Side-chain changes in a minibinder against an EcoEI R protein C-terminal domain-containing protein

The target was a bacterial EcoEI R protein C-terminal domain-containing protein.

Target sequence: MTNENPSSLPNPTENRDNNLVLGQLTSGQLWMVNSRRRNGLIIYKQFYAEFAGPGAAVGSFFDVDSNQVLPVGELSLISPEDQEERQKAYLIRRQWIRLTHQLTDNPIPSQRAQMILNQFDNYFGANTVAKIPDEAFALMVGVLPQTVSLLRQGMSIAV

Starting binder sequence: MLTLKQLLRRREREFARAAFDVKNGFDPSVTEAEFDAYDDAEDAQDDAYGSVFIEYLRENAER

Folding the sequences together gives this model.
Amino acid sequence: MTNENPSSLPNPTENRDNNLVLGQLTSGQLWMVNSRRRNGLIIYKQFYAEFAGPGAAVGSFFDVDSNQVLPVGELSLISPEDQEERQKAYLIRRQWIRLTHQLTDNPIPSQRAQMILNQFDNYFGANTVAKIPDEAFALMVGVLPQTVSLLRQGMSIAV
Amino acid sequence: MLTLKQLLRRREREFARAAFDVKNGFDPSVTEAEFDAYDDAEDAQDDAYGSVFIEYLRENAER
């Protein structure tokens, strides 16, 4: 009959949920991150990653090239209701991108990594940040995952 | 071949242009240079707003 065995698969619910979100993101439809929650979406591109936080536009043709996604917090994607909401969502996405762009002004990789770790911890809290892999932060600010790993272990890095 | 900084700047411009086109309609007579000048003015305003923007989002998010 049915072979339902969810506990025997390597975390299949999380994979299915992320794949469904990836499908929403790459569908060509425009979404926005619900601005009433501390939530967001890490969006993996081929060689880097972006973060879309509350209010940010996601999807449409902007994100059809996304390879993987990682929800942060309790993700809620909603449709913009009108032209004004679409305009705001685009500007908010630009602002979220700008925050990581500004970190790239610092030429010292460990400082970029520490800054984004601090920002996410302050906004989402340690429990949520603990679930985010080192590689995601590394791709967002252009550092090696090892740089992030050492900082999360509390190790001092000379440069 | 673009650096991360260049990729992120390009992405900012894509969303800035999208917002501009929603507000004003797509107008091919607006040259790339004219839009870049507009966007540079918006960038200066965004820099002044950035840290206040993050704190505003924290205050308005539900827990």

All structures and binding effects described here were predicted by computation, and none was measured.

The first step was Phe15Tyr, in the binder's first helix, where the phenylalanine lay against target Phe62, Tyr90, Arg93, Arg94 and Ile97. The variant was predicted to bind about as well as the starting design. Tyrosine kept those contacts and added a hydrogen bond to target Arg93, suggesting that the shared ring mattered more than the hydroxyl. Phe15 stayed.

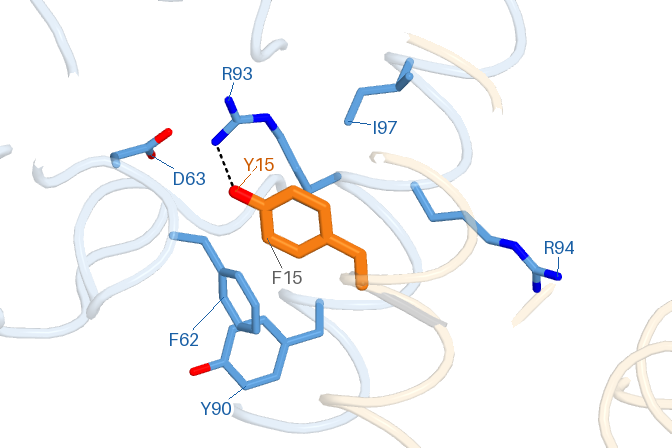
Phe15Tyr among target Phe62, Tyr90, Arg93, Arg94 and Ile97, with the old side chain gray, the new one orange and target residues blue. The close-ups each come from a single predicted structure, whose polar contacts are dashed; the text goes by what most predictions agree on, which may be fewer bonds.

The next step paired Ala61Glu with Glu62Gln in the third helix. Ala61 touched target Arg38, while Glu62 had no lasting contact. In the modelled complex, the pair was affinity-neutral and was dropped. Glu61 formed a salt bridge with target Arg38, and Gln62 found no steady partner. Such bridges often barely repay the cost of taking charges out of water, which may have applied here.

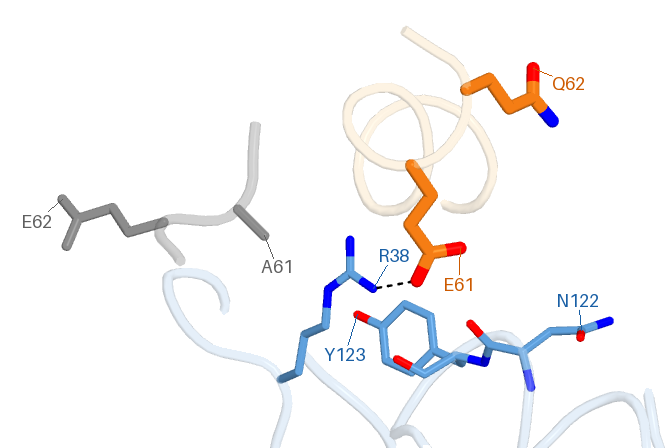
Ala61Glu and Glu62Gln with target Arg38, Asn122 and Tyr123, the old binder overlaid on the new pose.

Glu42Leu replaced a second-helix glutamate that only grazed target Arg94. The result was predicted to be a tighter binder than the best design so far, and was carried forward. Leucine packed against target Leu91 and Arg94, probably giving the former's side chain and the latter's hydrocarbon stem a better nonpolar partner. Nearby, binder Asp46 gained a hydrogen bond to target Gln95, while binder Asp39 lost its salt bridge to target Arg94.

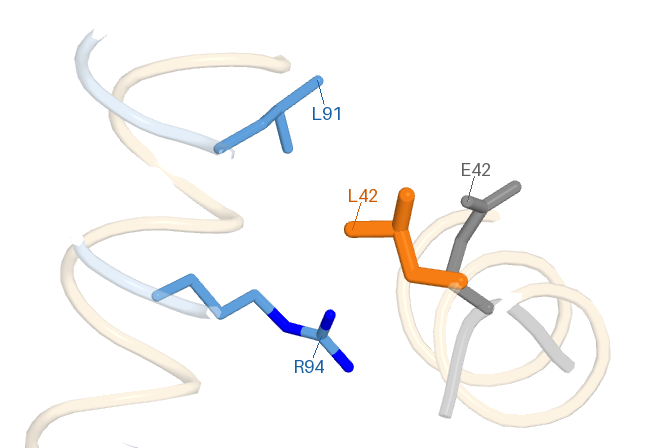
Glu42Leu beside target Leu91 and Arg94.

Glu12Pro and Asp43Pro came together, in the first and second helices. Glu12 lay against target Arg94 and Ile97, with a salt bridge to Arg98 and a hydrogen bond to His101, and Asp43 bridged both arginines. The predictions indicated that this variant would bind less tightly than the best design so far, and it was set aside. Pro12 retained only packing against target Ile97 and Arg98, and Pro43 hardly reached the arginines. Lost charge pairing and proline's disruption of helices were both plausible causes, and neither mutation could be blamed alone.

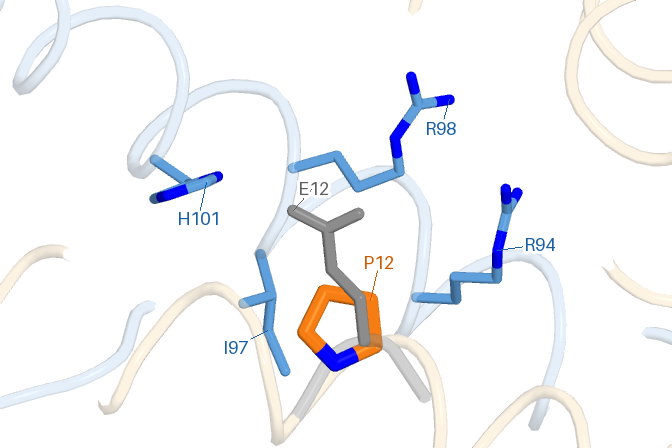
Glu12Pro with target Arg94, Ile97, Arg98 and His101.

Arg58Ile changed a third-helix residue that then had no stable contact with the target. Compared with the best design so far, its predicted binding was equivalent, so Arg58 remained. Isoleucine reached target Pro54, Trp96 and Tyr123, but binder Phe53 lost contact with target Trp96 and Leu99. One set of nonpolar contacts seemed to have been traded for another.

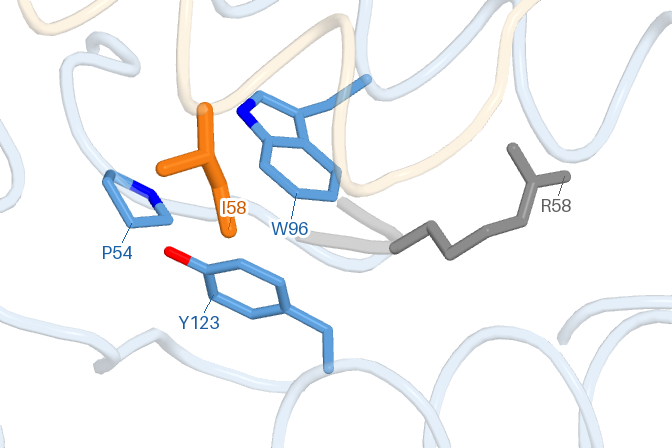
Arg58Ile with target Pro54, Trp96 and Tyr123, the old binder overlaid on the new pose.

Lys5Ile altered a first-helix lysine that rested on target Thr104 and formed a salt bridge with Asp105. The variant was expected to bind about as well as the best design so far, and was not kept. Isoleucine still touched the threonine but could not pair with the aspartate, implying that the bridge contributed little.

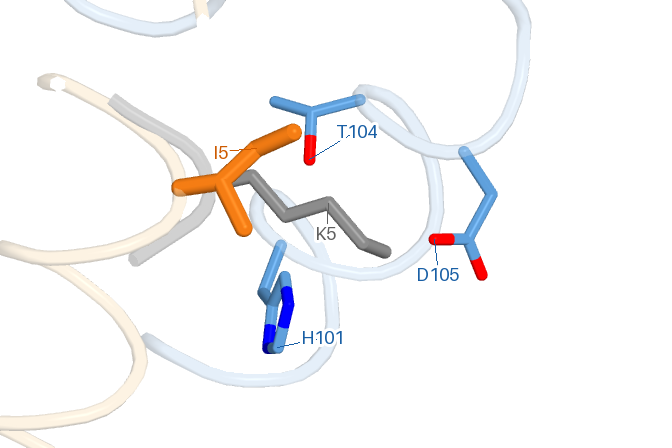
Lys5Ile near target His101, Thr104 and Asp105.

Ala18Glu was then combined with Phe53Thr. Ala18, in the first helix, touched target Phe62 and Tyr90, while Phe53, in the loop before the third helix, lay on target Gln95, Trp96 and Leu99. In the modelled complex the change enhanced affinity, and both mutations were carried forward. Glu18 kept the same aromatic partners, Thr53 met target Gln119, and binder Val52 gained packing on target Leu99 and a backbone hydrogen bond to Gln102. The smaller loop residue may have let its neighbour settle onto the target, although the mutations were not tried separately.

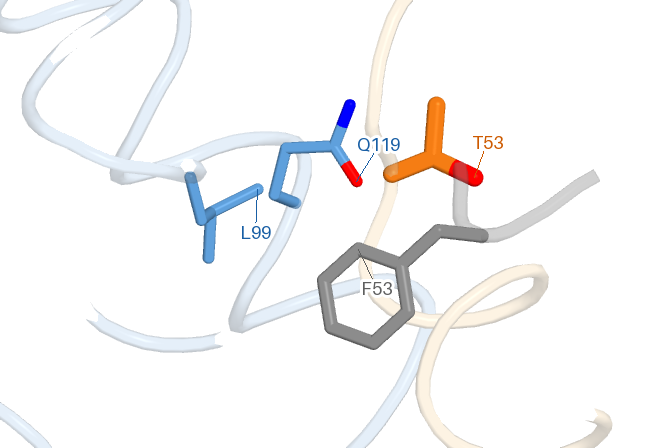
Phe53Thr with target Leu99 and Gln119, the old binder overlaid on the new pose.

Leu57Ile exchanged isomers at a third-helix position touching target Gln95 and Trp96. The resulting binder was computed to be tighter than the best design so far, and took its place. Isoleucine had the same partners, and binder Leu42 gained a backbone hydrogen bond to target Arg94. Branching nearer the backbone may have improved the fit, but the local contacts did not explain the gain.

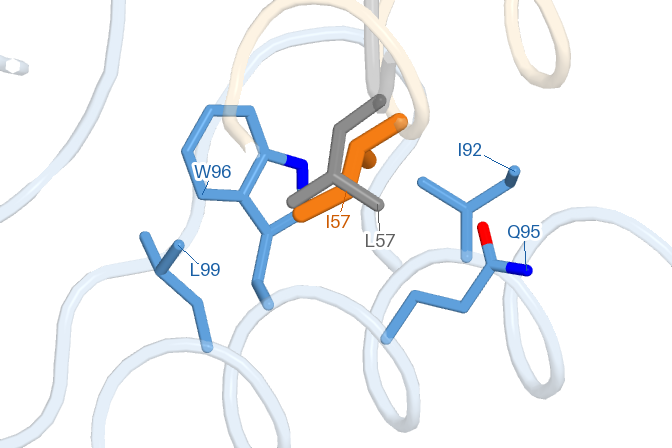
Leu57Ile among target Ile92, Gln95, Trp96 and Leu99.

Arg63Val changed the binder's terminal residue, which made a backbone hydrogen bond to target Lys88. Taken alone, the mutation was expected to leave binding about as tight as before, and it was not adopted. The bond persisted with valine, presumably because it did not depend on the side chain.

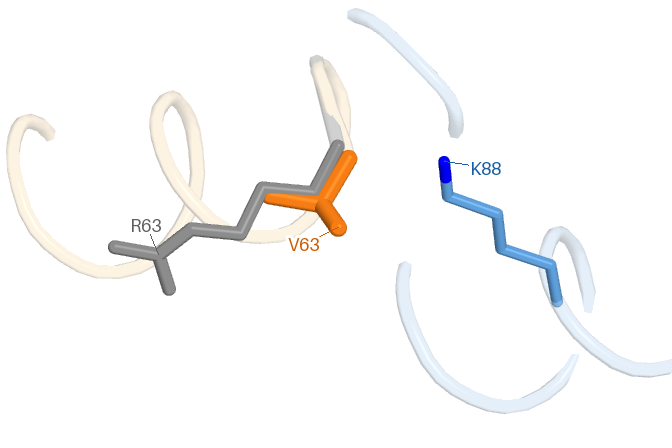
Arg63Val beside target Lys88.

The following step joined Arg9Asn and Glu62Tyr. Arg9, in the first helix, leaned on target His101, and Glu62, in the third, only brushed target Ser35 and Lys88. Against the best design so far, computed binding was equivalent, and neither was kept. Asn9 still touched the histidine, while Tyr62 packed against and hydrogen-bonded to target Arg36. An extra contact so near the chain's end may have been worth little.

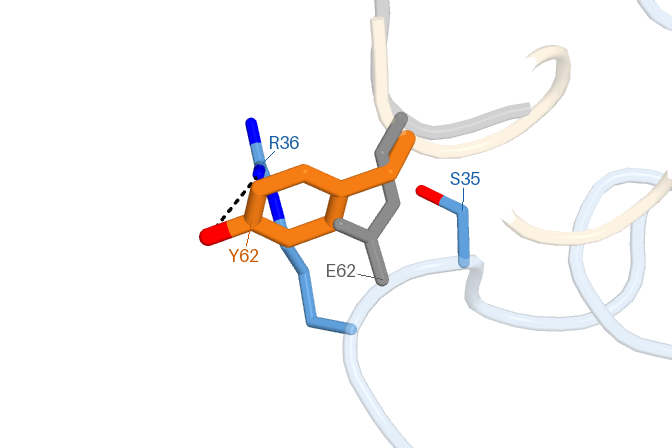
Glu62Tyr near target Ser35 and Arg36.

Arg9His changed the same arginine, next to target His101, on its own. The variant was predicted to bind about equally well, so Arg9 stayed. Histidine preserved the contact, as asparagine had, which suggested that this position needed neither arginine's length nor its charge.

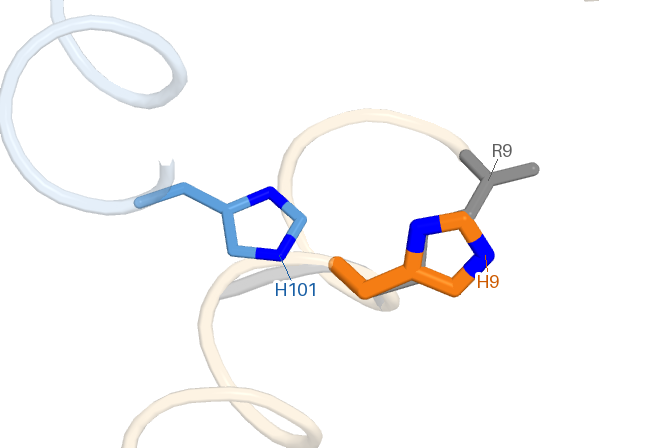
Arg9His beside target His101.

Phe15Pro replaced the first-helix ring seated among target Phe62, Tyr90, Arg93, Arg94 and Ile97. In the complex, this was predicted to reduce affinity greatly, and it was rejected. Proline had the same neighbours, but binder Leu8 lost contact with target Ile97, and binder Glu12 with target Arg94. Its small ring probably filled the site poorly, and its lack of a backbone amide hydrogen probably disturbed the helix.

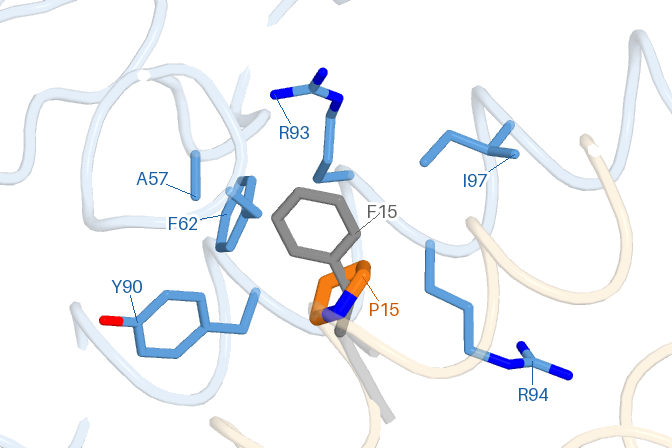
Phe15Pro among target Phe62, Tyr90, Arg93, Arg94 and Ile97.

Glu18Val changed the first-helix glutamate, which by then touched target Phe61, Phe62 and Tyr90. The result was modelled to be as tight a binder as the best design so far, and Glu18 remained. Valine lost target Phe61 but kept the other rings, so a negative charge appeared unnecessary here.

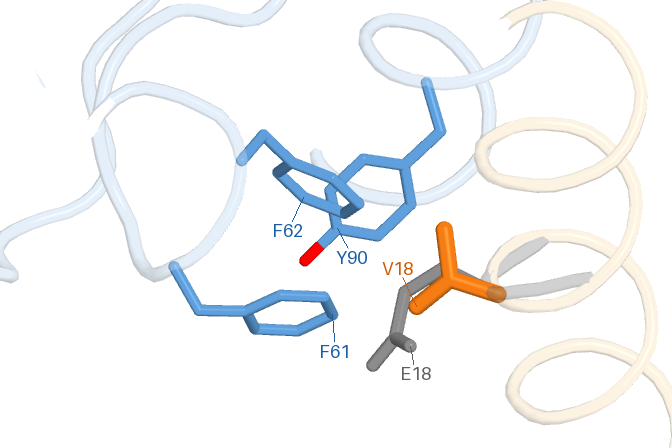
Glu18Val with target Phe61, Phe62 and Tyr90.

Lys5Arg and Tyr38Arg were made together. Lys5 touched target Thr104 and paired with Asp105, while Tyr38, in the second helix, skimmed target Gln87 and Leu91. The predictions indicated far weaker binding than for the best design so far, and both were discarded. Arg5 reproduced the lysine's contacts, whereas Arg38 made no steady contact, and binder Leu42 came away from target Leu91. The tyrosine may have supported that patch, or added positive charge may have been unwelcome near the target's arginines, but neither mutation was isolated.

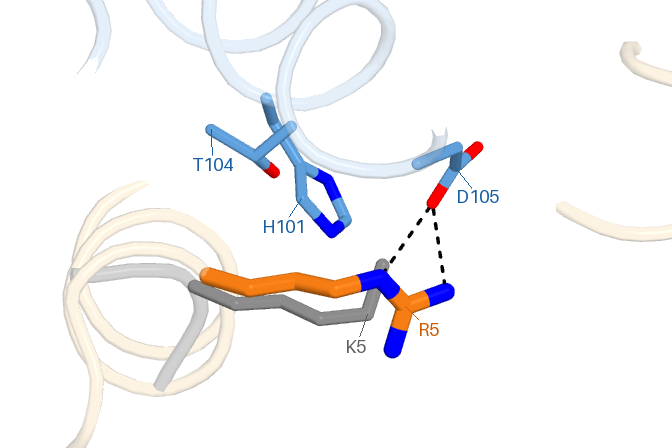
Lys5Arg near target His101, Thr104 and Asp105.

Leu4Thr altered the start of the first helix, where leucine lay against target Tyr48, Thr104 and Val141. Compared with the best design so far, predicted binding was equivalent, and Leu4 stayed. Threonine exchanged those partners for target Gly142, and binder Ile54 lost contacts with target Gln119 and Phe120. The contacts did not explain why these losses were tolerated.

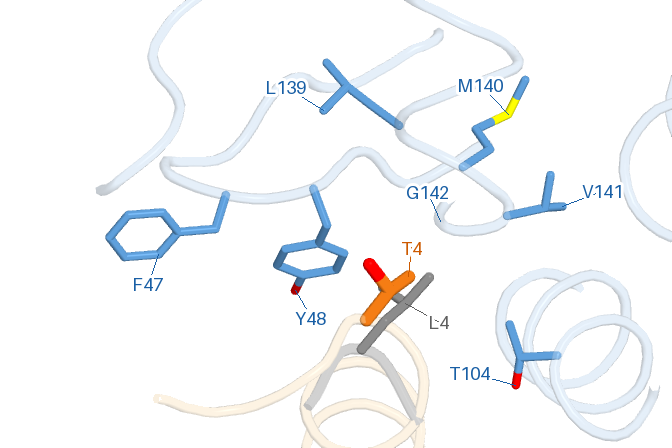
Leu4Thr with target Tyr48, Thr104, Val141 and Gly142.

Phe15Leu and Leu42Tyr changed residues in the first and second helices that both touched target Arg94. Phe15 also met target Phe62, Tyr90, Arg93 and Ile97, and Leu42 met target Leu91. The variant was predicted to bind far worse and was not kept. Leu15 no longer reached target Tyr90 or Ile97, Tyr42 made only glancing contact, and binder Asp46 lost its salt bridge to target Arg94. One side chain was perhaps too small and the other too bulky, though their shares of the loss were unknown.

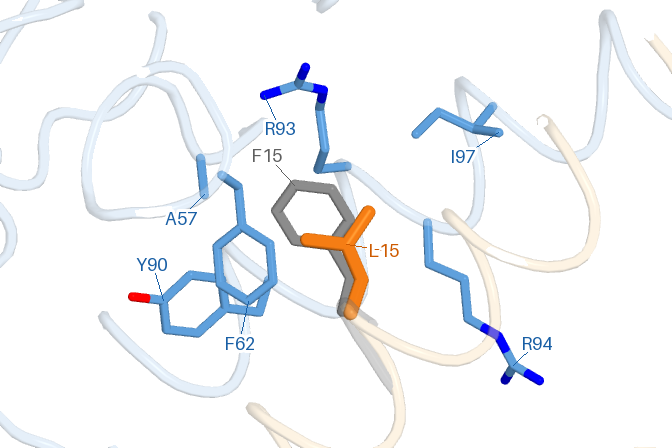
Phe15Leu among target Phe62, Tyr90, Arg93, Arg94 and Ile97.

Arg11Lys came with Ser51Lys. Arg11, in the first helix, formed salt bridges with target Glu50 and Asp63, hydrogen-bonded to the backbone of target Phe62 and touched Ile97. The loop residue Ser51 grazed target Gln102. In the modelled complex the pair was affinity-neutral, and it was dropped. Lys11 kept the bridges and the hydrogen bond, and Lys51 remained marginal. Either long, positive side chain seemed able to serve the target's acidic pair.

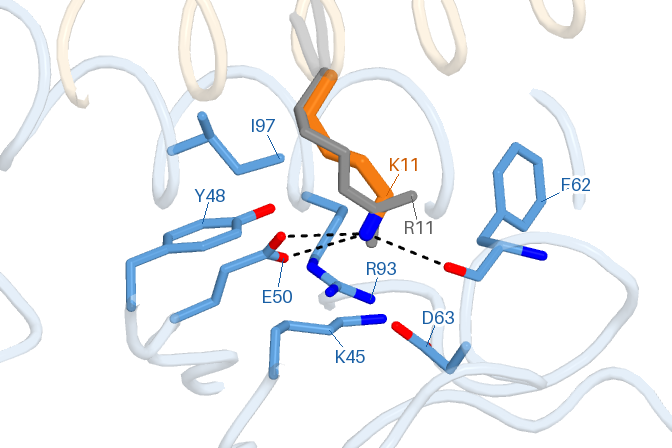
Arg11Lys with target Glu50, Phe62, Asp63, Arg93 and Ile97.

Lys5Asn again replaced the lysine facing target Thr104 and Asp105. The resulting binder was predicted to be as tight as the best design so far, so Lys5 remained. Asparagine hydrogen-bonded to target His101, Thr104 and Asp105. As with isoleucine, the salt bridge appeared dispensable.

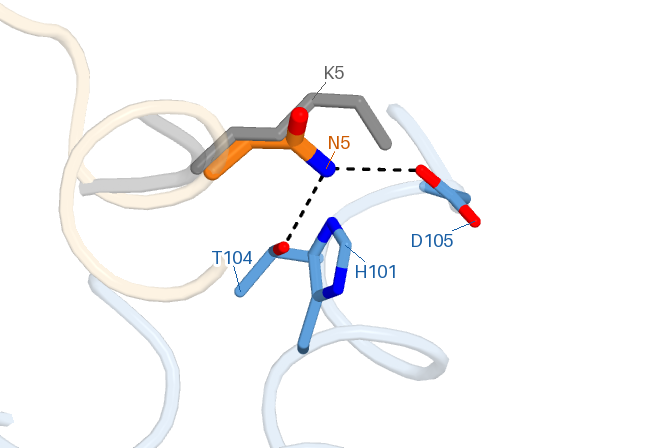
Lys5Asn near target His101, Thr104 and Asp105.

Val52Leu lengthened a loop residue that lay on target Arg98, Leu99 and Gln102 and made a backbone hydrogen bond to that glutamine. Taken alone, it was expected to leave binding about as tight as before, and Val52 stayed. Leucine kept these contacts and also reached target Gln95, so the site seemed to accept the extra bulk without rewarding it.

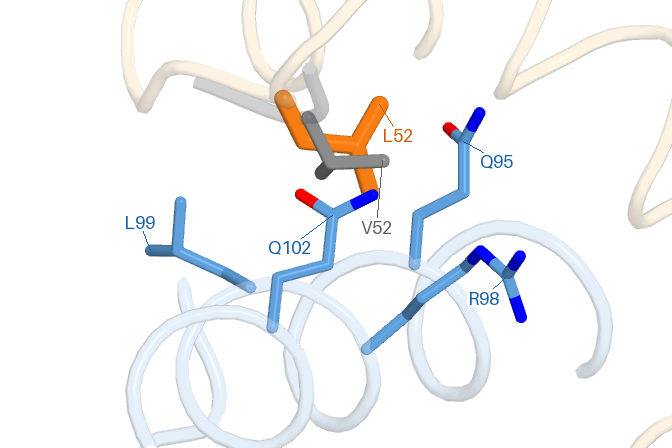
Val52Leu with target Gln95, Arg98, Leu99 and Gln102.

The best design overall carried Ala18Glu, Glu42Leu, Phe53Thr and Leu57Ile. It was predicted to bind far better than the starting design, and its interface was modelled with confidence.

Final binder sequence: MLTLKQLLRRREREFAREAFDVKNGFDPSVTEAEFDAYDDALDAQDDAYGSVTIEYIRENAER

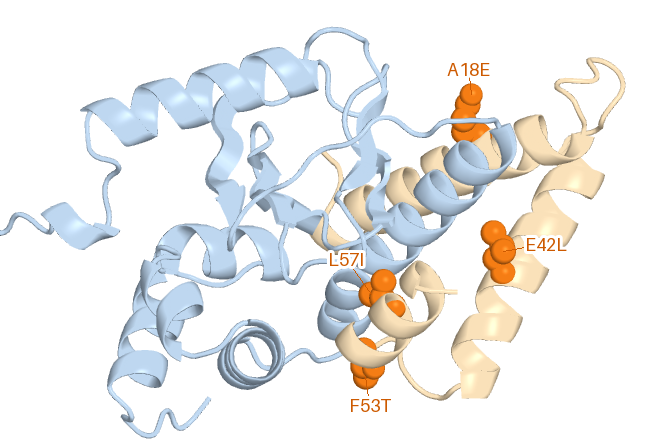
The final complex, with the target pale blue, the binder pale orange and side chains that differ from the start shown as orange spheres.

The predictions favored a binder that covered the target helix running from Gln83 to Asp105 with well-fitted nonpolar groups and met its arginines with acids. On the binder, this meant an aromatic ring at position 15, either phenylalanine or tyrosine, and leucine at 42 against target Leu91 and Arg94. Binder Glu12, Asp43, Asp46 and Asp47 supplied negative charge around target Arg94 and Arg98, while arginine or lysine at binder position 11 paired with target Glu50 and Asp63. Further along the binder, the predictions favored isoleucine at 57 against target Trp96 and accepted valine or leucine at 52. Threonine at 53 was favored as part of a pair with Ala18Glu.

Binder positions 4, 5, 9 and 18 and the chain's far end tolerated substitutions, and extra polar contacts alone brought no predicted gain. The changes to avoid were proline at 15, prolines at 12 and 43 together, leucine at 15 combined with tyrosine at 42, and arginines at 5 and 38 together.